# Substitutions in a nanobody against Xenopus Protein C10

The target, Protein C10 from Xenopus tropicalis: MSSLQRSAPASQNVSLPLEQVKEALGEVLNALQSPTGSARLEEARENSGNDLGKVLQLLLPAAVQIQQEVLQNYGFSPDGEGVLRFARLVKSYESQDPEIAAMSSKLKSFFLPPLPLPPHAGLSAPSS

The starting nanobody, numbered sequentially rather than by an antibody scheme: QGQLVESGGGLVQPGGSLRLSCADAGSDPVTFLMGWYRQAPGKERELVARIDINGIIAYADFVKGRFTISRDNAKSTLYLQMNSLKPEDTAMYYCAKTVLHDGLDFEDYWGQGTRVTVSA

Computed backbone of the complex, before any changes:
């Protein structure tokens, strides 16, 4: 049995064609919006309360976990490095493909807090 | 923004041990990934060990159980315990982290490195 642990050329081998990146991005979005994925994200948001820093600290690990479960089917490592490499690969195609740019924008919205800092809470309330 | 300072390098004999430390003086809200990398003279920088935001650890194949990465959140410090050191482990060892900004914008930060020399 060979002791070489390389099923593909060196560690730079995750270089998907644009159409496969688009497919993977669609599958990631589907997973995040699925009943299971959205419930995991909603739980993270609820456990954060109104603390914006806590939202990022709880939401981000959950979103990373959902993404890595999909991305390992595309040859990415099953940890945050895989998510990171995918994000950078998507960014490399954003200027070339308006659909990838739109899908990437939608993906980014899952990392935004569900309630931005209220513009009027505790300082002044609008009369209307 | 993220400021990383490595320490713990030095000269050791084969079979010896070192513990590298990486103090993270930064106040970044989200550290996405942290790890140790090394670069021997004339070679490209390579992964040694990494730990992600969910605590999932990956080691390079050459580690073969000899090194252990760990993180002390109270001290904002990343460690690399290196045991059974070999001459081929001689390199500059770098701490690195990747920070996530809004919009999935990842930024890498590198320390200055600490030298490890393994020789008889």
């Amino acid at each position: 049995m060979s002791s070489l642990q390389r099923s593909a050329p060196a560690s730079q081998n995750v270089s998907l064609p644009l159409e496969q990146v688009k497919e993977a991005l669609g599958e990631v979005l589907n997973a995040l919006q699925s009943p299971t994925g959205s419930a995991r994200l909603e739980e993270a948001r609820e456990n954060s309360g109104n603390d914006l820093g806590k939202v990022l600290q709880l939401l981000l690990p959950a979103a990373v976990q959902i993404q890595q479960e999909v991305l390992q089917n595309y040859g990415f490592s099953p940890d945050g490095e895989g998510v990171l490499r995918f994000a950078r690969l998507v960014k490399s195609y954003e200027s070339q493909d308006p659909e990838i740019a739109a899908m990437s924008s939608k993906l980014k919205s899952f990392f935004l807090p569900p309630l931005p800092l209220p513009p009027h809470a505790g300082l002044s309330a609008p009369s209307s | 923004q993220g400021q990383l300072v490595e320490s713990g390098g030095g000269l050791v004999q084969p079979g010896g041990s070192l513990r590298l430390s990486c103090a993270d003086a930064g106040s970044d809200p989200v550290t996405f990934l942290m790890g140790w990398y090394r670069q021997a003279p004339g070679k490209e920088r390579e992964l040694v060990a990494r730990i992600d935001i969910n605590g999932i650890i990956a080691y390079a194949d050459f580690v073969k159980g000899r090194f252990t990465i760990s993180r002390d959140n109270a001290k904002s410090t990343l460690y690399l315990q290196m045991n059974s050191l070999k001459p081929e482990d001689t390199a500059m060892y770098y701490c690195a982290k990747t920070v996530l900004h809004d919009g999935l914008d990842f930024e890498d930060y590198w320390g200055q490195g600490t030298r490890v020399t393994v020789s008889a």

All structures and binding changes here were predicted by a computational model, not measured.

Mutant 1. With Thr31→Ile + Phe32→Leu + Ile56→Thr, computed binding went down, so the starting design remained the template. In CDR1, Phe32 had reached the target's Leu60, Val64, Gly80, Val83 and Leu84. The smaller leucine lost Leu60 and Val83, and the nanobody shifted. Position 31 made no lasting contact either way, while position 56 in CDR2 stayed against target Asp79. Lost hydrophobic contact may have contributed, but no substitution could be singled out.

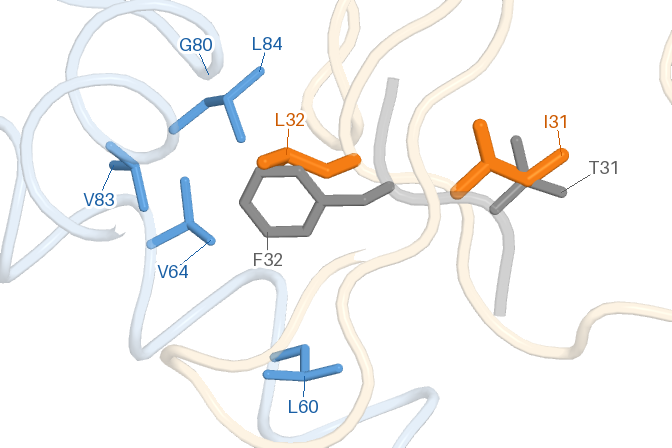
Phe32→Leu + Thr31→Ile with target Leu60, Val64, Val83 and Leu84, showing old side chains in gray, new ones in orange and target residues in blue. Each close-up shows one of several predicted models, with close polar atoms joined by dashes; only those that persist from model to model count as bonds in the text.

Mutant 2. Asp28→Ser + Pro29→Ser + Ile56→Thr left computed binding about level, and the template stood. In CDR1, Asp28 had no stable partner and Pro29 only grazed target Gln57, so the serines had little to disrupt. Thr56 again lay against target Asp79. The binder's Phe32 and Ile53 both slipped off target Leu60 without an evident net cost.

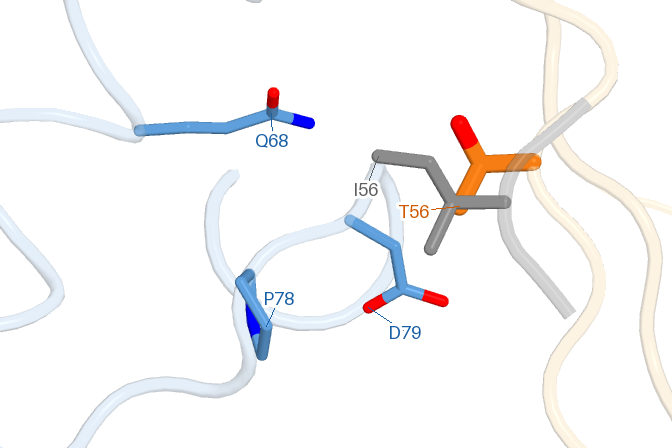
Ile56→Thr with target Gln68, Pro78 and Asp79.

Mutant 3. Computed binding hardly moved with Ile56→Thr + Asp102→Ser, and neither was kept. In CDR3, Ser102 reached target Leu112, whereas the aspartate had lacked a regular contact. The binder's Phe32 and Ile53 again lost target Leu60. These changes may have cancelled, or each may have mattered little.

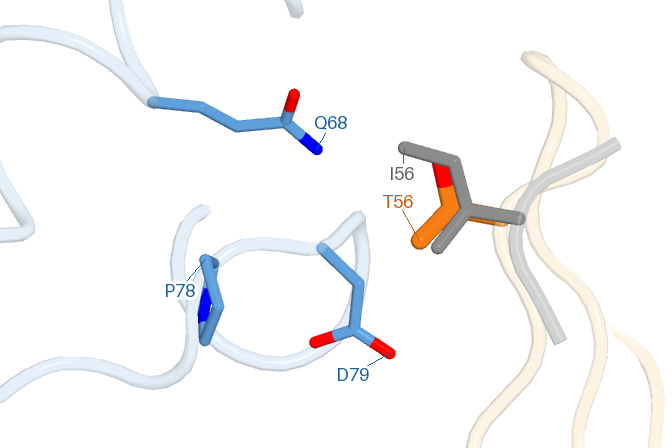
Ile56→Thr near target Gln68, Pro78 and Asp79.

Mutant 4. Pro29→Phe + Ile56→Thr + Gly103→Asp sent computed binding up, and this mutant became the template. The contacts did not explain why. Neither Phe29 in CDR1 nor Asp103 in CDR3 consistently touched the target, and Thr56, still beside target Asp79, had already appeared in mutants that did not improve. Replacing a rigid proline or a flexible glycine can change a loop's preferred shape, so an indirect effect was possible.

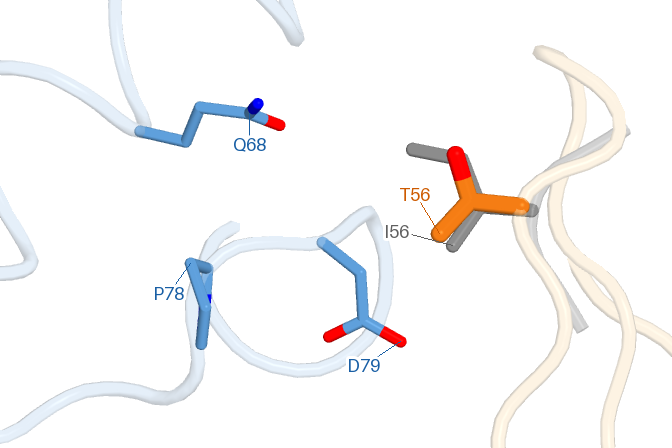
Ile56→Thr alongside target Gln68, Pro78 and Asp79.

Mutant 5. With Leu33→Gln + Leu100→Phe, computed binding went up, and both entered the template. In CDR1, Leu33 had simply rested against target Glu81, while glutamine added hydrogen bonds to its side chain and backbone. In CDR3, Phe100 kept the leucine's contact with target Leu60 and extended to Leu56. The pose moved, and the binder's Phe32 lost target Leu84. An amide beside an acid and a ring beside leucines both made chemical sense, although their contributions could not be separated.

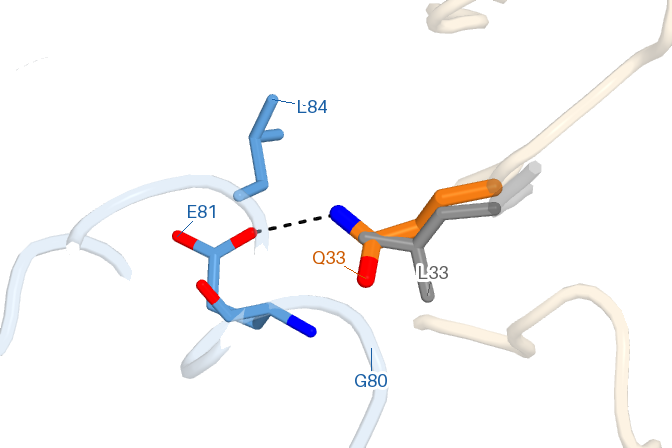
Leu33→Gln with target Gly80, Glu81 and Leu84.

Mutant 6. Phe100→Met + Leu104→Gln brought computed binding down, leaving the template unchanged. Met100 held target Leu60 but no longer reached Leu56. Farther along CDR3, Gln104 stayed beside target Lys108 and traded Leu112 for Phe111. As the nanobody shifted, its Val30 and Phe32 came away from target Leu60. A polar amide may have suited the largely nonpolar surroundings of position 104 poorly, though the lost ring could also have mattered.

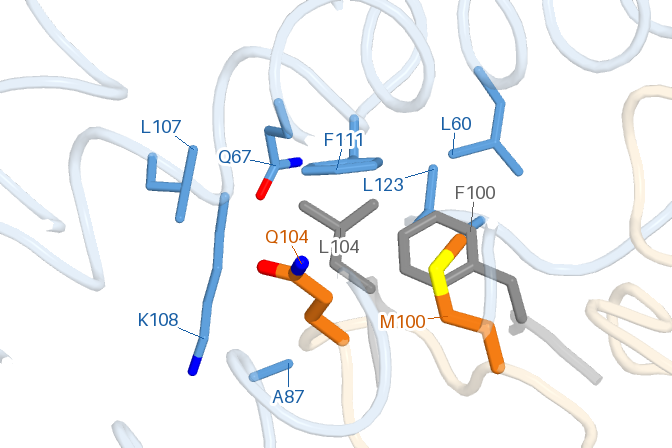
Leu104→Gln + Phe100→Met with target Leu60, Lys108 and Phe111.

Mutant 7. Computed binding went down with Asp52→Glu + Asp102→Met + Glu107→Trp, and all were dropped. In CDR2, Glu52 preserved both the hydrogen bond to the target's Gly80 backbone and the potentially repulsive approach to Asp79. Met102 and Trp107 replaced marginal CDR3 contacts, the former meeting target Leu52 and the latter Ala125 and Pro126. However, the pose changed, and the binder's Gln33 lost its hydrogen bond to the target's Glu81 backbone. New contacts at the rim apparently did not offset disruption at the centre.

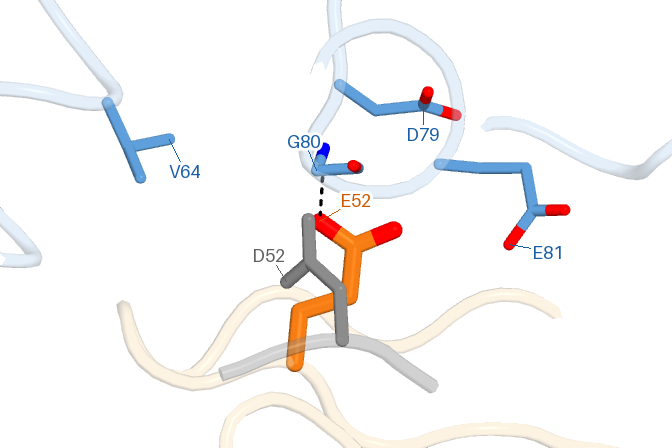
Asp52→Glu with target Asp79, Gly80 and Glu81.

Mutant 8. After Asn54→Met + Asp105→Ser, computed binding went down, and the template stayed. In CDR2, Met54 added contact with target Val64 and Asp79 but could not reproduce the asparagine's hydrogen bond to the Pro61 backbone. In CDR3, Ser105 gave up the salt bridge to target Lys91. The nanobody also moved. Either missing polar interaction could have outweighed the extra surface that methionine covered.

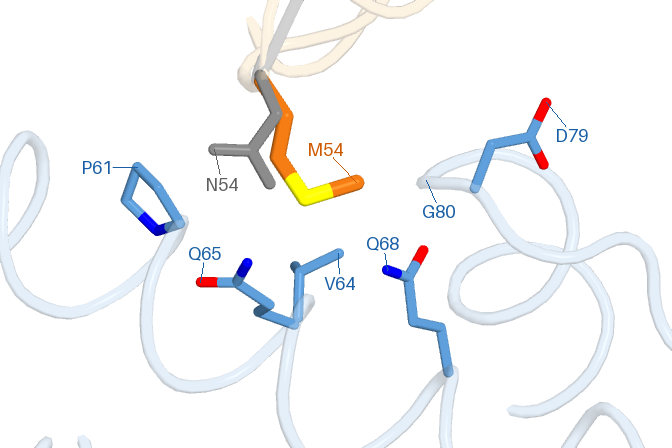
Asn54→Met with target Pro61, Val64, Gln65 and Asp79.

Mutant 9. Val30→Phe + Thr56→Ile + Glu107→Asp took computed binding down and was not carried forward. In CDR1, Phe30 met the same target residues as valine: Leu56, Gln57 and Leu60. Position 56 remained against target Asp79, and position 107 still only skimmed Arg88. Yet the pose shifted, separating binder Phe32 from target Leu60 and binder Asn54 from target Gln65. The bulkier ring may have forced that adjustment without finding new partners.

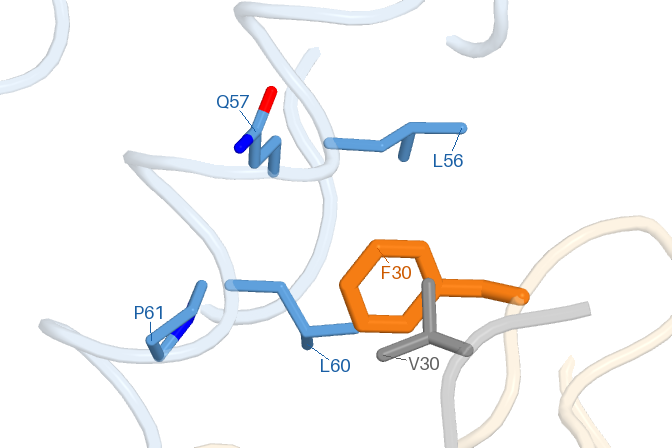
Val30→Phe with target Leu56, Gln57 and Leu60.

Mutant 10. With Phe32→Leu + Asp102→Glu, computed binding went up, giving a new template. Leu32 retained only target Gly80, losing Leu60, Val64 and Val83, and Glu102 lost the aspartate's faint contact with target Leu56. These local losses did not explain the gain, although the shifted pose let the binder's Phe100 reach target Phe111, a potentially favorable aromatic pairing. Phe32→Leu had accompanied a decline in mutant 1, so leucine could not be called generally preferable.

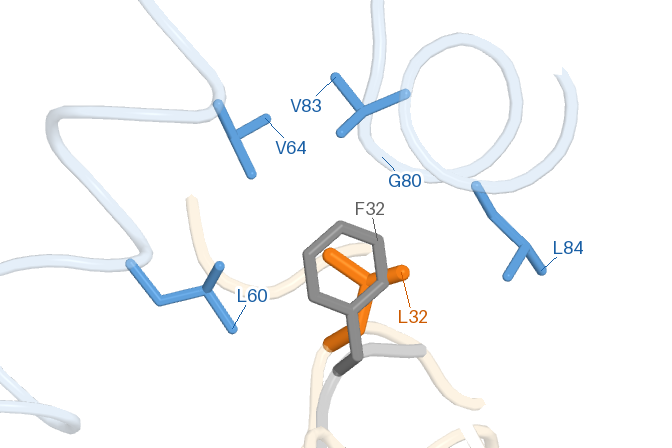
Phe32→Leu with target Leu60, Val64, Gly80 and Val83.

Mutant 11. Leu32→Phe + Gln33→Leu + His101→Thr made little difference to computed binding, so the template held. Phe32 recovered target Leu60, Val64 and Val83, while Leu33 touched Glu81 without hydrogen bonding. In CDR3, Thr101 brushed target Leu56, where histidine had made no lasting contact. The binder's Phe29 also joined the interface, but its Phe100 lost target Phe111. Gains and losses plausibly balanced.

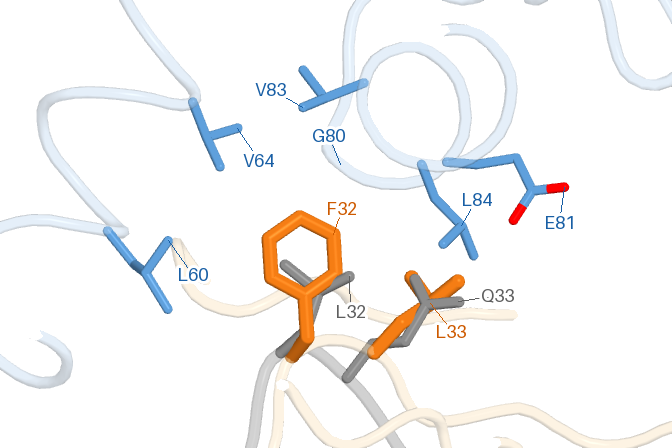
Leu32→Phe + Gln33→Leu with target Leu60, Val64, Glu81 and Val83.

Mutant 12. Computed binding went down slightly with Asp103→Ser + Asp105→Tyr, and the pair was set aside. Position 103 had no settled contact before or after. Tyr105 removed the salt bridge to target Lys91 and found no replacement partner. As in mutant 8, this suggested that a negative charge there was useful, though the small decline implied a modest contribution.

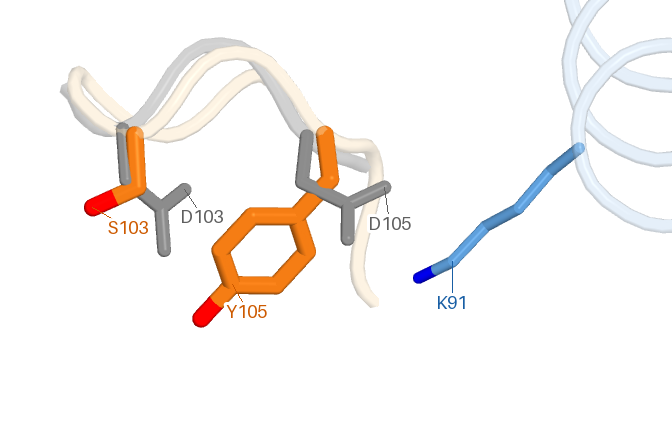
Asp105→Tyr + Asp103→Ser with target Lys91.

Mutant 13. With Asp52→Asn + Leu104→Trp, computed binding went down sharply, and the template was retained. The complex could not be modelled reliably, so the new contacts were unknown. Previously, Asp52 had hydrogen bonded to the target's Gly80 backbone, and Leu104 had nestled among target Lys108, Phe111 and Leu112. Tryptophan may have been too large, or the aspartate's charge may have been useful despite nearby target Asp79.

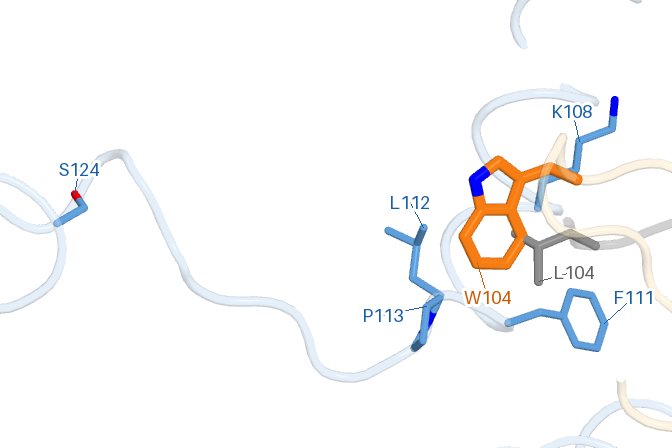
Leu104→Trp with target Lys108, Phe111 and Leu112.

Mutant 14. Ile53→Val + Phe100→Leu kept computed binding roughly steady and did not replace the template. In CDR2, Val53 stayed on target Pro61 and exchanged Leu60 for Val64. Leu100 lost target Leu56 but retained Leu60 and Phe111, while the binder's Leu32 gained target Leu84. Smaller hydrophobic side chains seemed tolerable at both positions, at least together.

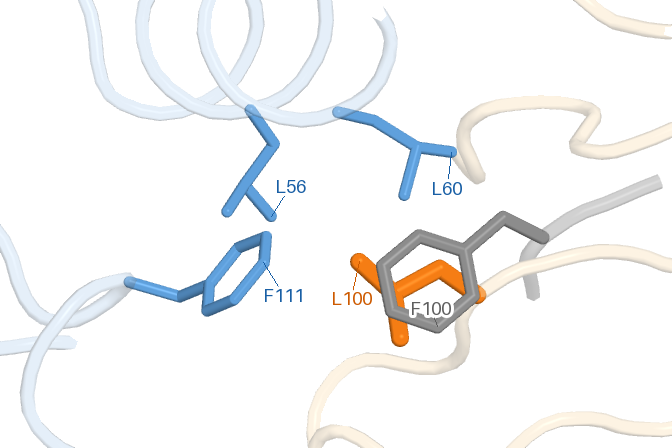
Phe100→Leu with target Leu56, Leu60 and Phe111.

Mutant 15. Computed binding was essentially unchanged by Gln33→Leu + Phe106→Tyr, and neither was adopted. Leu33 surrendered the hydrogen bonds to target Glu81 but spread across Gly80, Glu81 and Leu84, which may have compensated. In CDR3, Tyr106 lay against target Leu84 and Ala87 just as phenylalanine had, suggesting that the shared ring mattered more than the added hydroxyl.

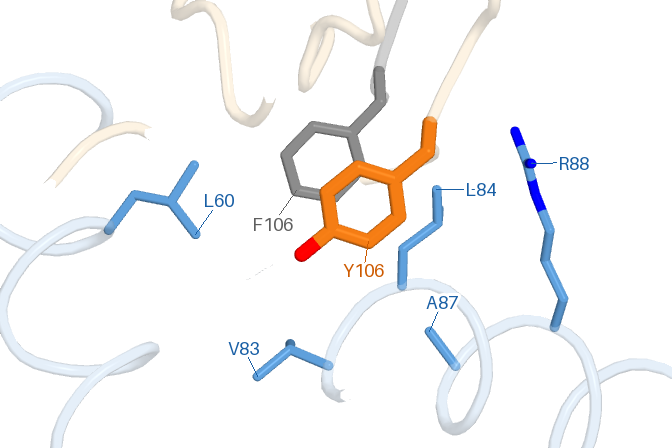
Phe106→Tyr with target Leu84, Ala87 and Arg88.

Mutant 16. Asp28→Ser + Leu32→Phe + Leu104→Gly sent computed binding down, so the template stood. Position 28 still lacked a stable partner, and Phe32 regained target Leu60, Val64 and Val83. Gly104, having no side chain, lost target Phe111 and only grazed Lys108 and Leu112. The binder's Val30 also left target Leu56 and Gln57. Because restoring Phe32 had been tolerated in mutant 11, removing Leu104 was the likelier cause.

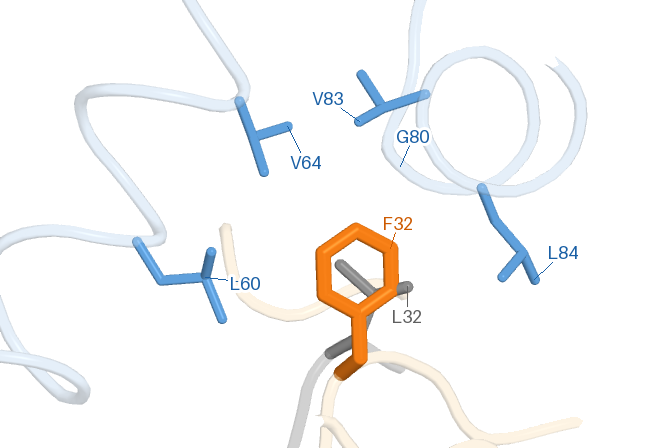
Leu32→Phe with target Leu60, Val64, Gly80 and Val83.

Mutant 17. After Asn54→Met + Phe100→Met, computed binding went down steeply, and both were discarded. Met54 touched target Pro61 and Val64 but lacked the hydrogen bond to the Pro61 backbone. Met100 scarcely reached target Leu60, where phenylalanine had spanned Leu56, Leu60 and Phe111. The nanobody moved, and its Val30 and Leu32 lost contacts too. Each methionine had appeared in an earlier decline, and together they may have loosened both CDR2 and CDR3.

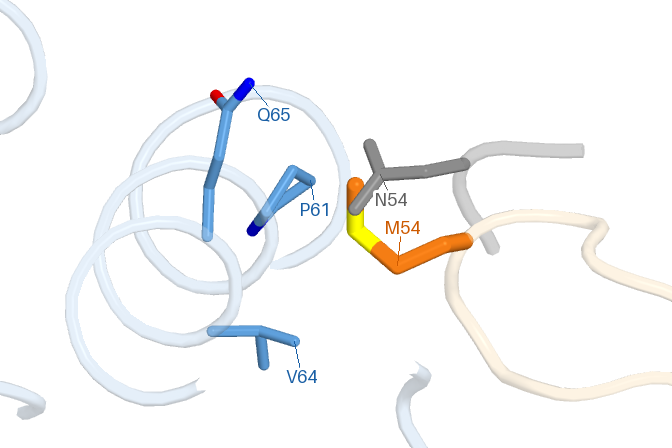
Asn54→Met with target Pro61, Val64 and Gln65.

Mutant 18. With Gln33→Leu + Phe100→Leu, computed binding stayed about level, and the template was kept. Leu33 traded its predecessor's hydrogen bonds to target Glu81 for broader contact that took in Met1, Gly80 and Leu84. Leu100 held target Leu56 and Leu60 but lost Phe111. This exactly reversed mutant 5 without undoing its gain, suggesting that the pair's value depended on the substitutions adopted in mutant 10.

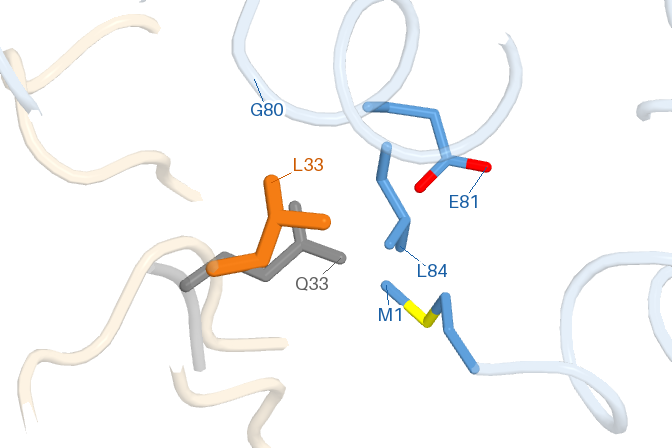
Gln33→Leu with target Met1, Gly80, Glu81 and Leu84.

The best design overall was mutant 10, with a confidently predicted interface and computed binding far above the start. It carried Pro29→Phe + Ile56→Thr + Gly103→Asp, then Leu33→Gln + Leu100→Phe, and finally Phe32→Leu + Asp102→Glu.

Its sequence: QGQLVESGGGLVQPGGSLRLSCADAGSDFVTLQMGWYRQAPGKERELVARIDINGTIAYADFVKGRFTISRDNAKSTLYLQMNSLKPEDTAMYYCAKTVFHEDLDFEDYWGQGTRVTVSA

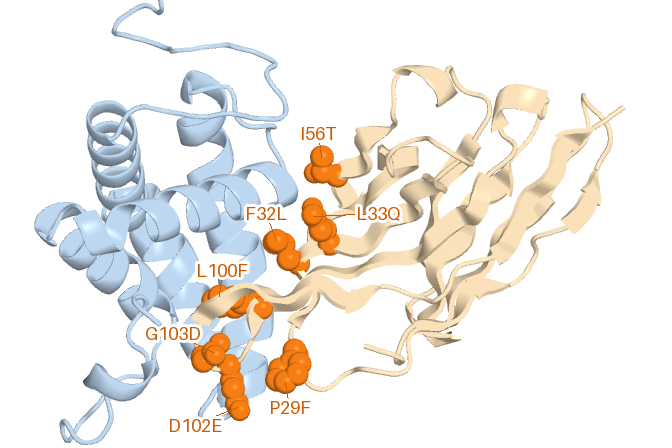
The whole final complex, with the target in pale blue, the nanobody in pale orange and side chains that differ from the start as orange spheres.

The predictions favored a binder that covered the target's helices with hydrophobic side chains. These were Val30 against target Leu56 and Gln57, isoleucine or valine at 53 against target Pro61, and phenylalanine or leucine at 100 against target Leu60. Leu104 fitted beside target Lys108, Phe111 and Leu112, and an aromatic ring at 106 covered target Leu84 and Ala87. Binder position 32 accepted leucine or phenylalanine, depending on context.

Around that surface, the predictions favored matched polar groups. The binder's Asp52 and Asn54 hydrogen bonded to the target backbone at Gly80 and Pro61, and its Arg50, Asp105 and Asp108 paired with target Asp79, Lys91 and Arg88, although Arg50 and Asp108 were never varied. Position 33 could meet target Glu81 with glutamine or, in the later template, leucine.

The binder substitutions to avoid, all judged in combinations, were methionine at 54 or 100, a bulky ring at 30, replacement of Asp52, loss of the charge at 105, and a polar, tiny or oversized residue at 104. Computed binding generally fared best when those short polar side chains and well-fitted hydrophobic ones stayed in place.